User: The target is a bacterial DUF6922 domain-containing protein.

Target sequence: MQLSNTAFWDVDMAKMDEDQHADFIIARVFQYGLMSDIKAVIKHYDAQTINQALKNYRGLNRQTVNFAKVLGYL

Starting antibody Fv: VH: EVKLEESGAELVRPGASVTLSCAASGYSFTDHAIHWVKQPPVGGLEWIGTLSPSTGNTAYNQNFKGRATLTADKSSSTAYMELRSLTSEDSAVYYCTRPQLLRVSSHYTPALAYWGQGTSVTVSS VL: DIQMTQSPSSLSASLGGKVTITCQSSQDVNLNLGWYQHKPGKGPRLLIHYADNLAPDIPSRFSGSGSGRDYSFSISNLEPEDTATYYCLQNDKPPLTFGAGTKLELK

Folding the sequences together gives this model.
Amino acid sequence: MQLSNTAFWDVDMAKMDEDQHADFIIARVFQYGLMSDIKAVIKHYDAQTINQALKNYRGLNRQTVNFAKVLGYL
Amino acid sequence: EVKLEESGAELVRPGASVTLSCAASGYSFTDHAIHWVKQPPVGGLEWIGTLSPSTGNTAYNQNFKGRATLTADKSSSTAYMELRSLTSEDSAVYYCTRPQLLRVSSHYTPALAYWGQGTSVTVSS
Amino acid sequence: DIQMTQSPSSLSASLGGKVTITCQSSQDVNLNLGWYQHKPGKGPRLLIHYADNLAPDIPSRFSGSGSGRDYSFSISNLEPEDTATYYCLQNDKPPLTFGAGTKLELK
Repeated sequence: MQLSNTAFWDVDMAKMDEDQHADFIIARVFQYGLMSDIKAVIKHYDAQTINQALKNYRGLNRQTVNFAKVLGYL
Repeated sequence: EVKLEESGAELVRPGASVTLSCAASGYSFTDHAIHWVKQPPVGGLEWIGTLSPSTGNTAYNQNFKGRATLTADKSSSTAYMELRSLTSEDSAVYYCTRPQLLRVSSHYTPALAYWGQGTSVTVSS
Repeated sequence: DIQMTQSPSSLSASLGGKVTITCQSSQDVNLNLGWYQHKPGKGPRLLIHYADNLAPDIPSRFSGSGSGRDYSFSISNLEPEDTATYYCLQNDKPPLTFGAGTKLELK
């Protein structure tokens, strides 16, 4: 999965594990990522994984929650 | 044990440049970003910026853009900060710090978990 | 930039007592707020991350709470070693910004 650094200004992407840190990756990309990053996440993870990550992420801003609802993940 | 060892105290003249170093050990240097933080003699802490050792990507506080340059040397596991055009306002202690993804219930979030001991910079005429 | 308003600027407290320090952000920081202890000659020490989670190896007498724009940090059962300056930090959006700090003195 190829992601820009747009959503990851404070961490090095090389240490992020696509499985262990899936919820952090999904939430950050939905909240701060480029549209190309969002498409990459949607292609890589199944809908249940995305739903669980966004449901369990306490710090989603209102705009991100609304966006995810429109897409059918929340 | 993760360690960030910073370079020794610097005494410099106004208008000069200084380069501070932060030698990392106890982890794979290219796995984590390095941030820099300023502590002036009075007042609070100020974030300067961050660098990815693996990619070279940086982000800067606008207050330091054009005067601070963050770099890294992978072979020595050392991060560097150059400050240019120094004034007395730049007299401070400077820290390097490294984030950690920490588990919070069912997900992870980053925090600045590891810090160097600080480097004192004194700018005097 | 997100402004962090930390209060009080200083306080004195008795051993065994409890203190509370607050931070208010100029906009929502979505729980992306940490609390740090700083002593002269040392780097800051992470105490609390994500508003209310203890950092590794930090005693449970330190605690955090809050959401949105309003956050609190407390130390219970105060010990002499708690004499330090305490800072909040938001890491929701760059630039990362700190509160001005609170100096705690034990009587």

Advisor: All structures and binding outcomes here are predictions, with no measurements behind them.

User: Does H:D31E bind more strongly than the starting template?

Advisor: No, predicted binding is about the same. In CDR-H1, glutamate keeps aspartate's packing and salt bridge with target Lys15, so either length seems to suit. Numbering is sequential along each chain; H: and L: mark the heavy and light chains, and unprefixed residues are the target's.

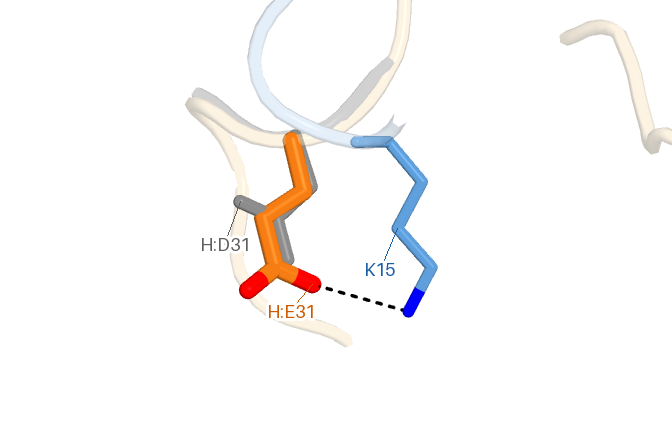
H:D31E beside Lys15, with the old side chain gray, the new one orange and the target blue. Dashes in these pictures mark polar contacts in a single prediction; only those that persist from model to model count as bonds in the text.

User: Rate H:P110V as positive, negative or null for affinity.

Advisor: Positive, the predictions say, and this variant becomes the template. In CDR-H3, proline lay against Asp10, Val11 and Phe24. Valine keeps the hydrophobic Val11 and Phe24, and the H:Tyr108 backbone gains a hydrogen bond to Asp23. Removing proline's constraint may let the loop settle better.

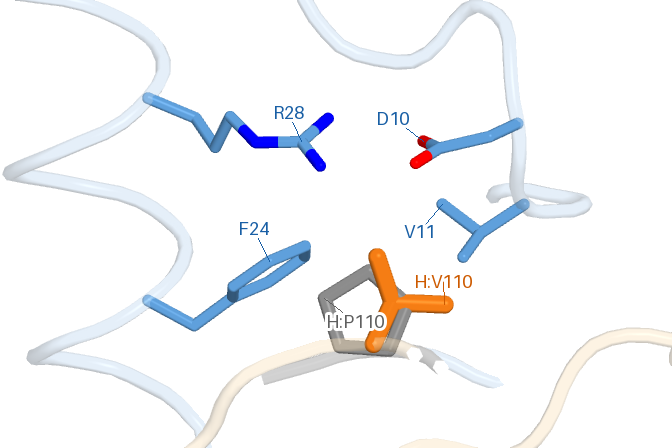
H:P110V with Asp10, Val11, Phe24 and Arg28.

User: I'm worried L:K93L might wreck binding. Should I be?

Advisor: No, it seems to leave predicted binding alone. This CDR-L3 lysine only grazes Trp9 and Tyr32. Leucine rests against Tyr32 without evident benefit, so the template stands.

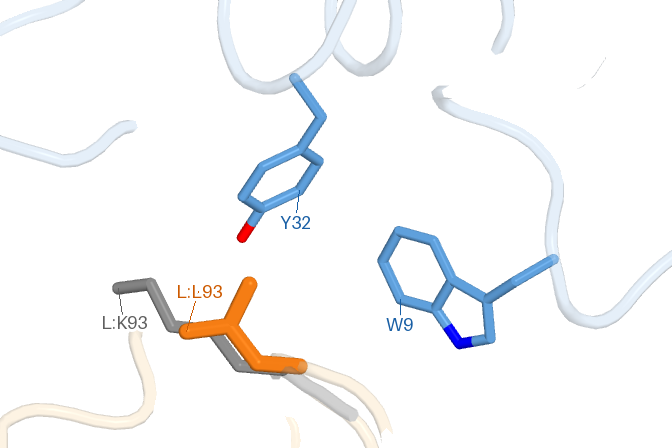
L:K93L near Trp9 and Tyr32.

User: Does H:D31S/H:N57D/L:N30Y strengthen binding?

Advisor: No, predicted binding weakens. H:Ser31 still touches Lys15 but cannot form the salt bridge. In CDR-H2, H:Asp57 hydrogen-bonds to Asn5, which asparagine hardly reached, while CDR-L1's L:Tyr30 keeps the contacts with Gly59 and Asn61. The lost charge pair is a plausible cause, though it isn't isolated.

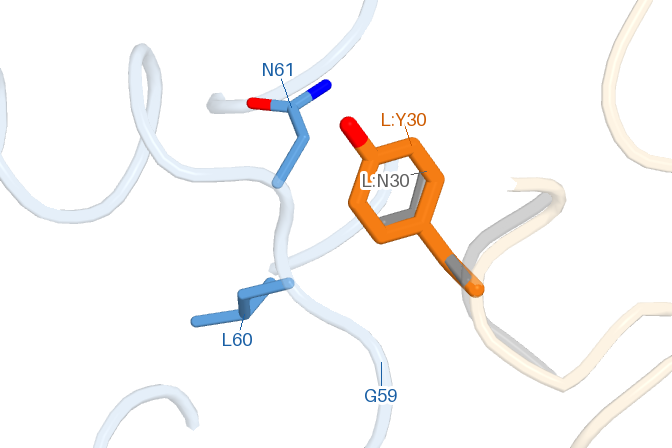
L:N30Y with Gly59, Leu60 and Asn61.

User: How does H:L101E rate for affinity?

Advisor: Strongly negative in the predictions. This CDR-H3 leucine sits against His21 and Phe24, and with glutamate no reliable complex emerges. Burying a carboxylate against that aromatic patch probably costs too much lost hydration.

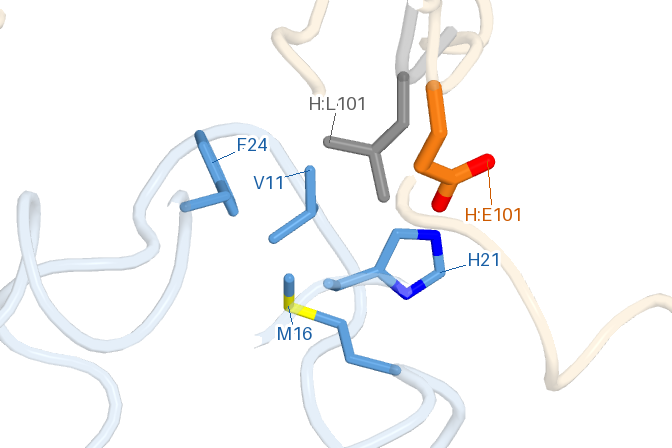
H:L101E among Val11, Met16, His21 and Phe24.

User: Should I worry about H:T109W?

Advisor: Yes, binding is predicted to worsen. Threonine only skims Phe24 and Tyr57. Tryptophan packs against Tyr57, but its CDR-H3 neighbours lose hydrogen bonds: H:Ser106 to the Asn56 backbone, H:His107 to the Arg58 backbone, and the H:Tyr108 backbone to Asp23. The bulky ring likely displaces the loop.

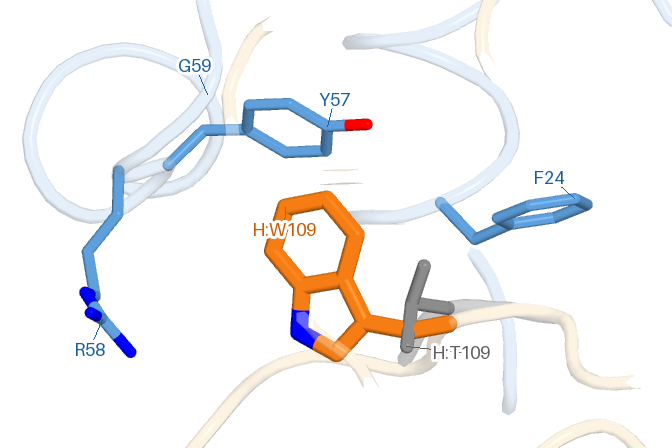
H:T109W with Phe24, Tyr57, Arg58 and Gly59.

User: Does H:H32Y/H:S105G/H:V110P improve on the template?

Advisor: No, predicted binding is far weaker, with no dependable bound structure. In the template, H:His32 brushes Asp12 and Lys15, H:Ser105 has no lasting contact, and H:Val110 covers Val11 and Phe24. Restoring proline undoes an earlier gain, but the starting design accommodated it, so tyrosine's bulk or glycine's flexibility may contribute.

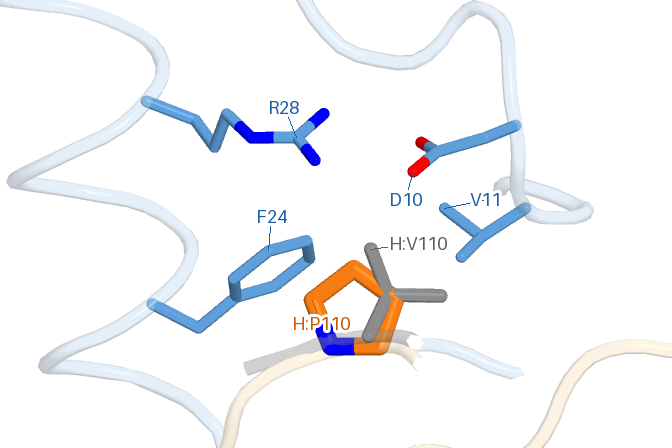
H:V110P with Asp10, Val11, Phe24 and Arg28.

User: Is H:H32Q/H:Y108A/H:T109W positive, negative or null?

Advisor: Strongly negative, with no convincing complex predicted. Alanine removes the H:Tyr108 side chain, which hydrogen-bonds to Gln20 and lies against Gln20 and His21. H:Trp109 was already unfavorable alone, and H:His32 makes only glancing contacts. Losing the tyrosine may compound the damage, but the shares can't be separated.

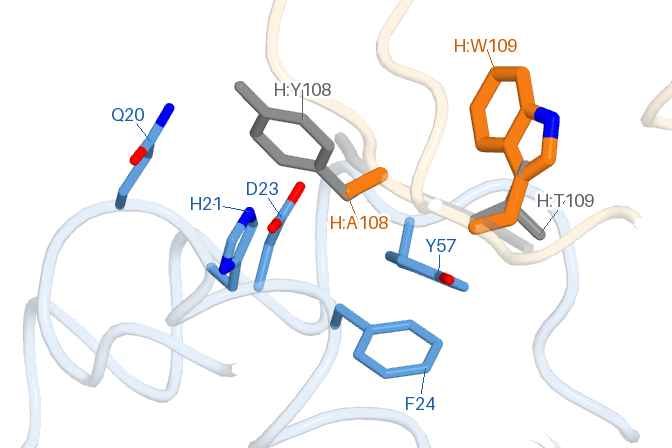
H:Y108A/H:T109W with Gln20, His21, Asp23, Phe24 and Tyr57.

User: Could H:D31N/L:L31Y/L:Y50L hurt binding?

Advisor: Yes, it is predicted to. H:Asn31 touches Lys15 without the salt bridge. L:Tyr31 packs against Arg58 as leucine did. In CDR-L2, L:Leu50 also stays against Arg58, but trades tyrosine's hydrogen bond to the Gly59 backbone for one from its own backbone to Arg58. H:His107 gains packing there too. Neutralizing H:Asp31 again accompanies a decline, without proving the cause.

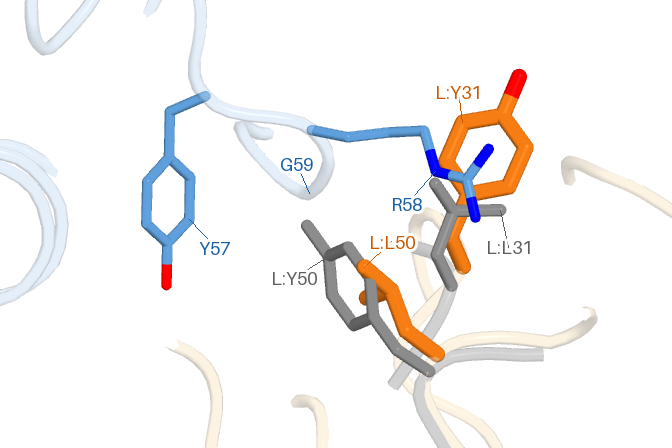
L:Y50L/L:L31Y with Tyr57, Arg58 and Gly59.

User: Does H:S106T bring stronger binding?

Advisor: No, predicted binding matches the template, which stays. Serine hydrogen-bonds to the Asn56 backbone, whereas threonine just grazes Asp23 and Asn56. That bond by itself appears dispensable.

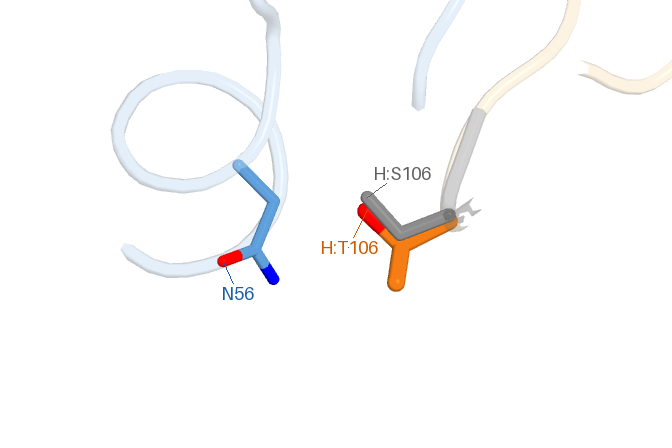
H:S106T beside Asn56.

User: Rate L:L31K for affinity.

Advisor: Negative, going by the predictions. This CDR-L1 leucine leans on Arg58, and lysine puts a like charge next to it. H:Ser106 and H:His107 also lose their hydrogen bonds to the Asn56 and Arg58 backbones, suggesting that repulsion unsettles this target loop.

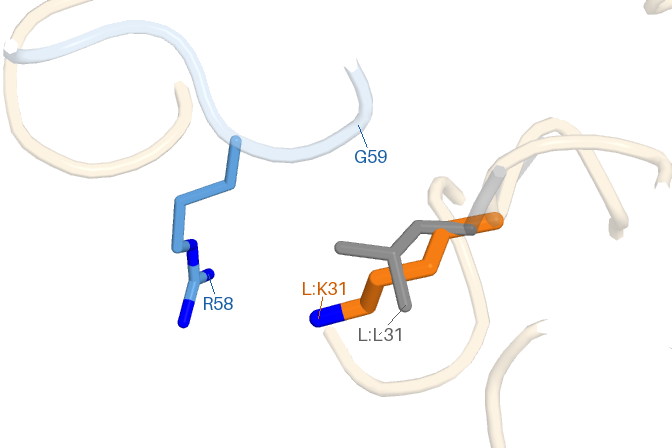
L:L31K near Arg58 and Gly59.

User: I'm worried about L:L96A. Should I be?

Advisor: No, it is predicted to enhance binding greatly, and it becomes the template. Leucine and alanine alike scarcely touch Trp9 from this CDR-L3 position. However, framework H:Trp47 and L:Asn91 now pack against Trp9, although the L:Asp92 backbone loses its hydrogen bond to Tyr32. The smaller side chain probably makes room for the indole to nestle between the chains.

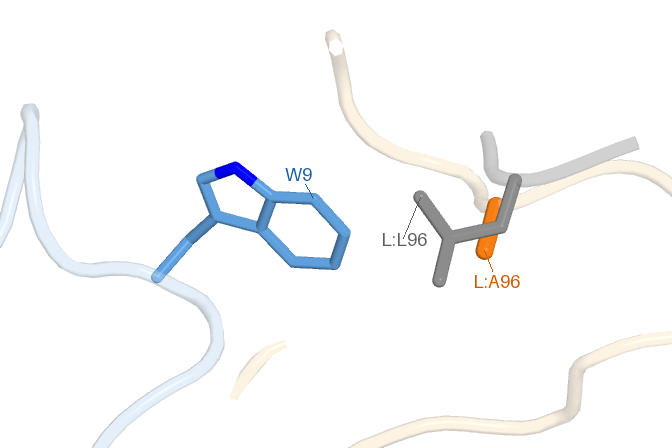
L:L96A beside Trp9.

User: Does H:A33N/L:A55Q/L:K93L bind more strongly than that template?

Advisor: Yes, stronger binding is predicted, and all three substitutions carry forward. In CDR-H1, alanine only contacted Val11; H:Asn33 also packs against Asp10 and hydrogen-bonds to the Asp10 and Asp12 backbones. Position L:55 stays clear of the target, and L:Leu93 touches Tyr32 as lysine now did.

Elsewhere, H:Leu101 reaches Met16 and L:Asp92 packs against Tyr32, while H:Asp31 loses its packing on Lys15 and H:Ser54 its hydrogen bond to Asp12. An amide suits exposed loop backbone, making H:Asn33 the likeliest contributor, though it isn't tested alone.

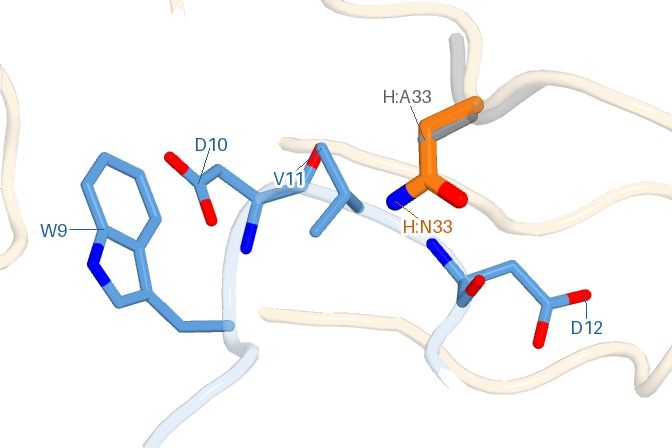
H:A33N with Trp9, Asp10, Val11 and Asp12.

User: How would you rate L:N30T?

Advisor: Null for predicted affinity, so asparagine stays. It hydrogen-bonds to Tyr32 and touches Gly59. Threonine gives up the bond, keeps Gly59 and adds Asn61, apparently an even trade.

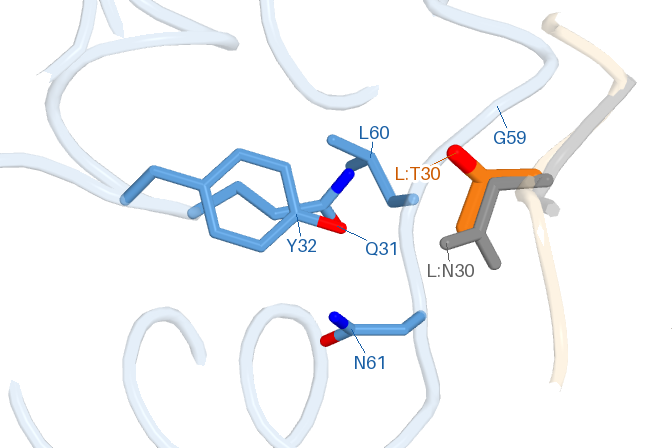
L:N30T with Gln31, Tyr32, Gly59, Leu60 and Asn61.

User: Might L:L93K spoil binding?

Advisor: No, predicted binding is about unchanged, and the template keeps leucine. Lysine also rests against Tyr32, presumably through its aliphatic stem, though L:Asp92 loses its packing there. This suggests leucine contributed little to the earlier combined gain.

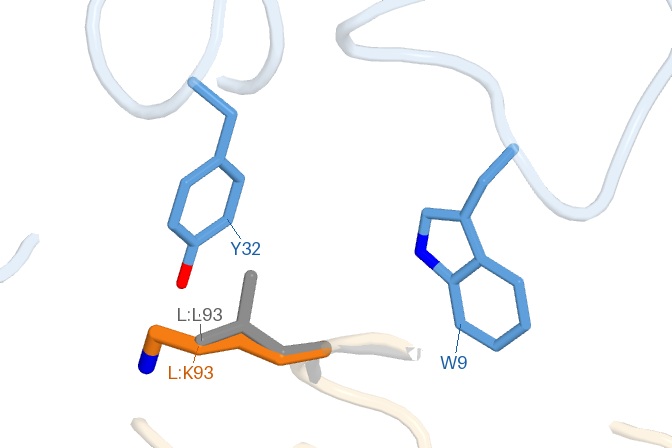
L:L93K near Trp9 and Tyr32.

User: Which design is best overall, and what does this target want?

Advisor: The best carries H:A33N/H:P110V/L:A55Q/L:K93L/L:L96A and is predicted to bind far better than the starting design.

Final sequence: VH: EVKLEESGAELVRPGASVTLSCAASGYSFTDHNIHWVKQPPVGGLEWIGTLSPSTGNTAYNQNFKGRATLTADKSSSTAYMELRSLTSEDSAVYYCTRPQLLRVSSHYTVALAYWGQGTSVTVSS VL: DIQMTQSPSSLSASLGGKVTITCQSSQDVNLNLGWYQHKPGKGPRLLIHYADNLQPDIPSRFSGSGSGRDYSFSISNLEPEDTATYYCLQNDLPPATFGAGTKLELK

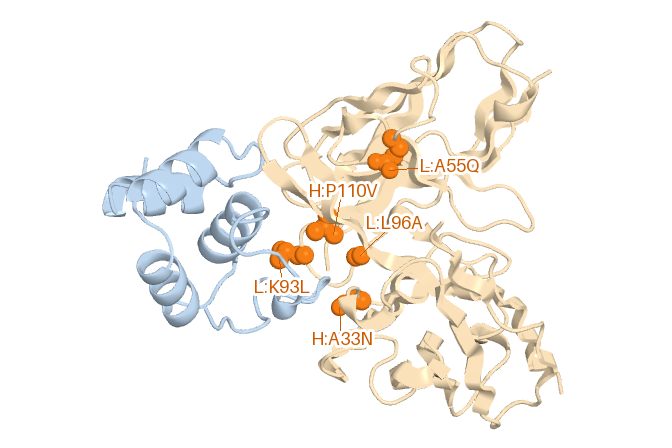
The final complex, target pale blue and binder pale orange, with side chains changed from the start as orange spheres.

The predictions favor room for Trp9, with a small residue at L:96 and packing from H:Trp47, L:Asn91 and L:Pro94. They favor hydrophobic side chains around Val11, Met16 and Phe24, supplied by H:Leu101 and H:Val110. Polar groups suit the Asp10 to Asp12 loop, held by H:Asn33, H:His35 and H:Ser52, while H:Tyr108 engages Gln20 and His21.

Charges pair in the final model: H:Asp31 with Lys15, H:Arg103 with Asp23, and L:Asp52 with Arg58, which L:Leu31 and L:Tyr50 also flank. Either acid serves at H:31, and L:30, L:93 and H:106 tolerate the single substitutions tried.

The predictions disfavor an acid at H:101, a bulky ring at H:109 and positive charge at L:31. Less certainly, since these occur only in combinations, they argue against neutralizing H:Asp31 or trimming H:Tyr108.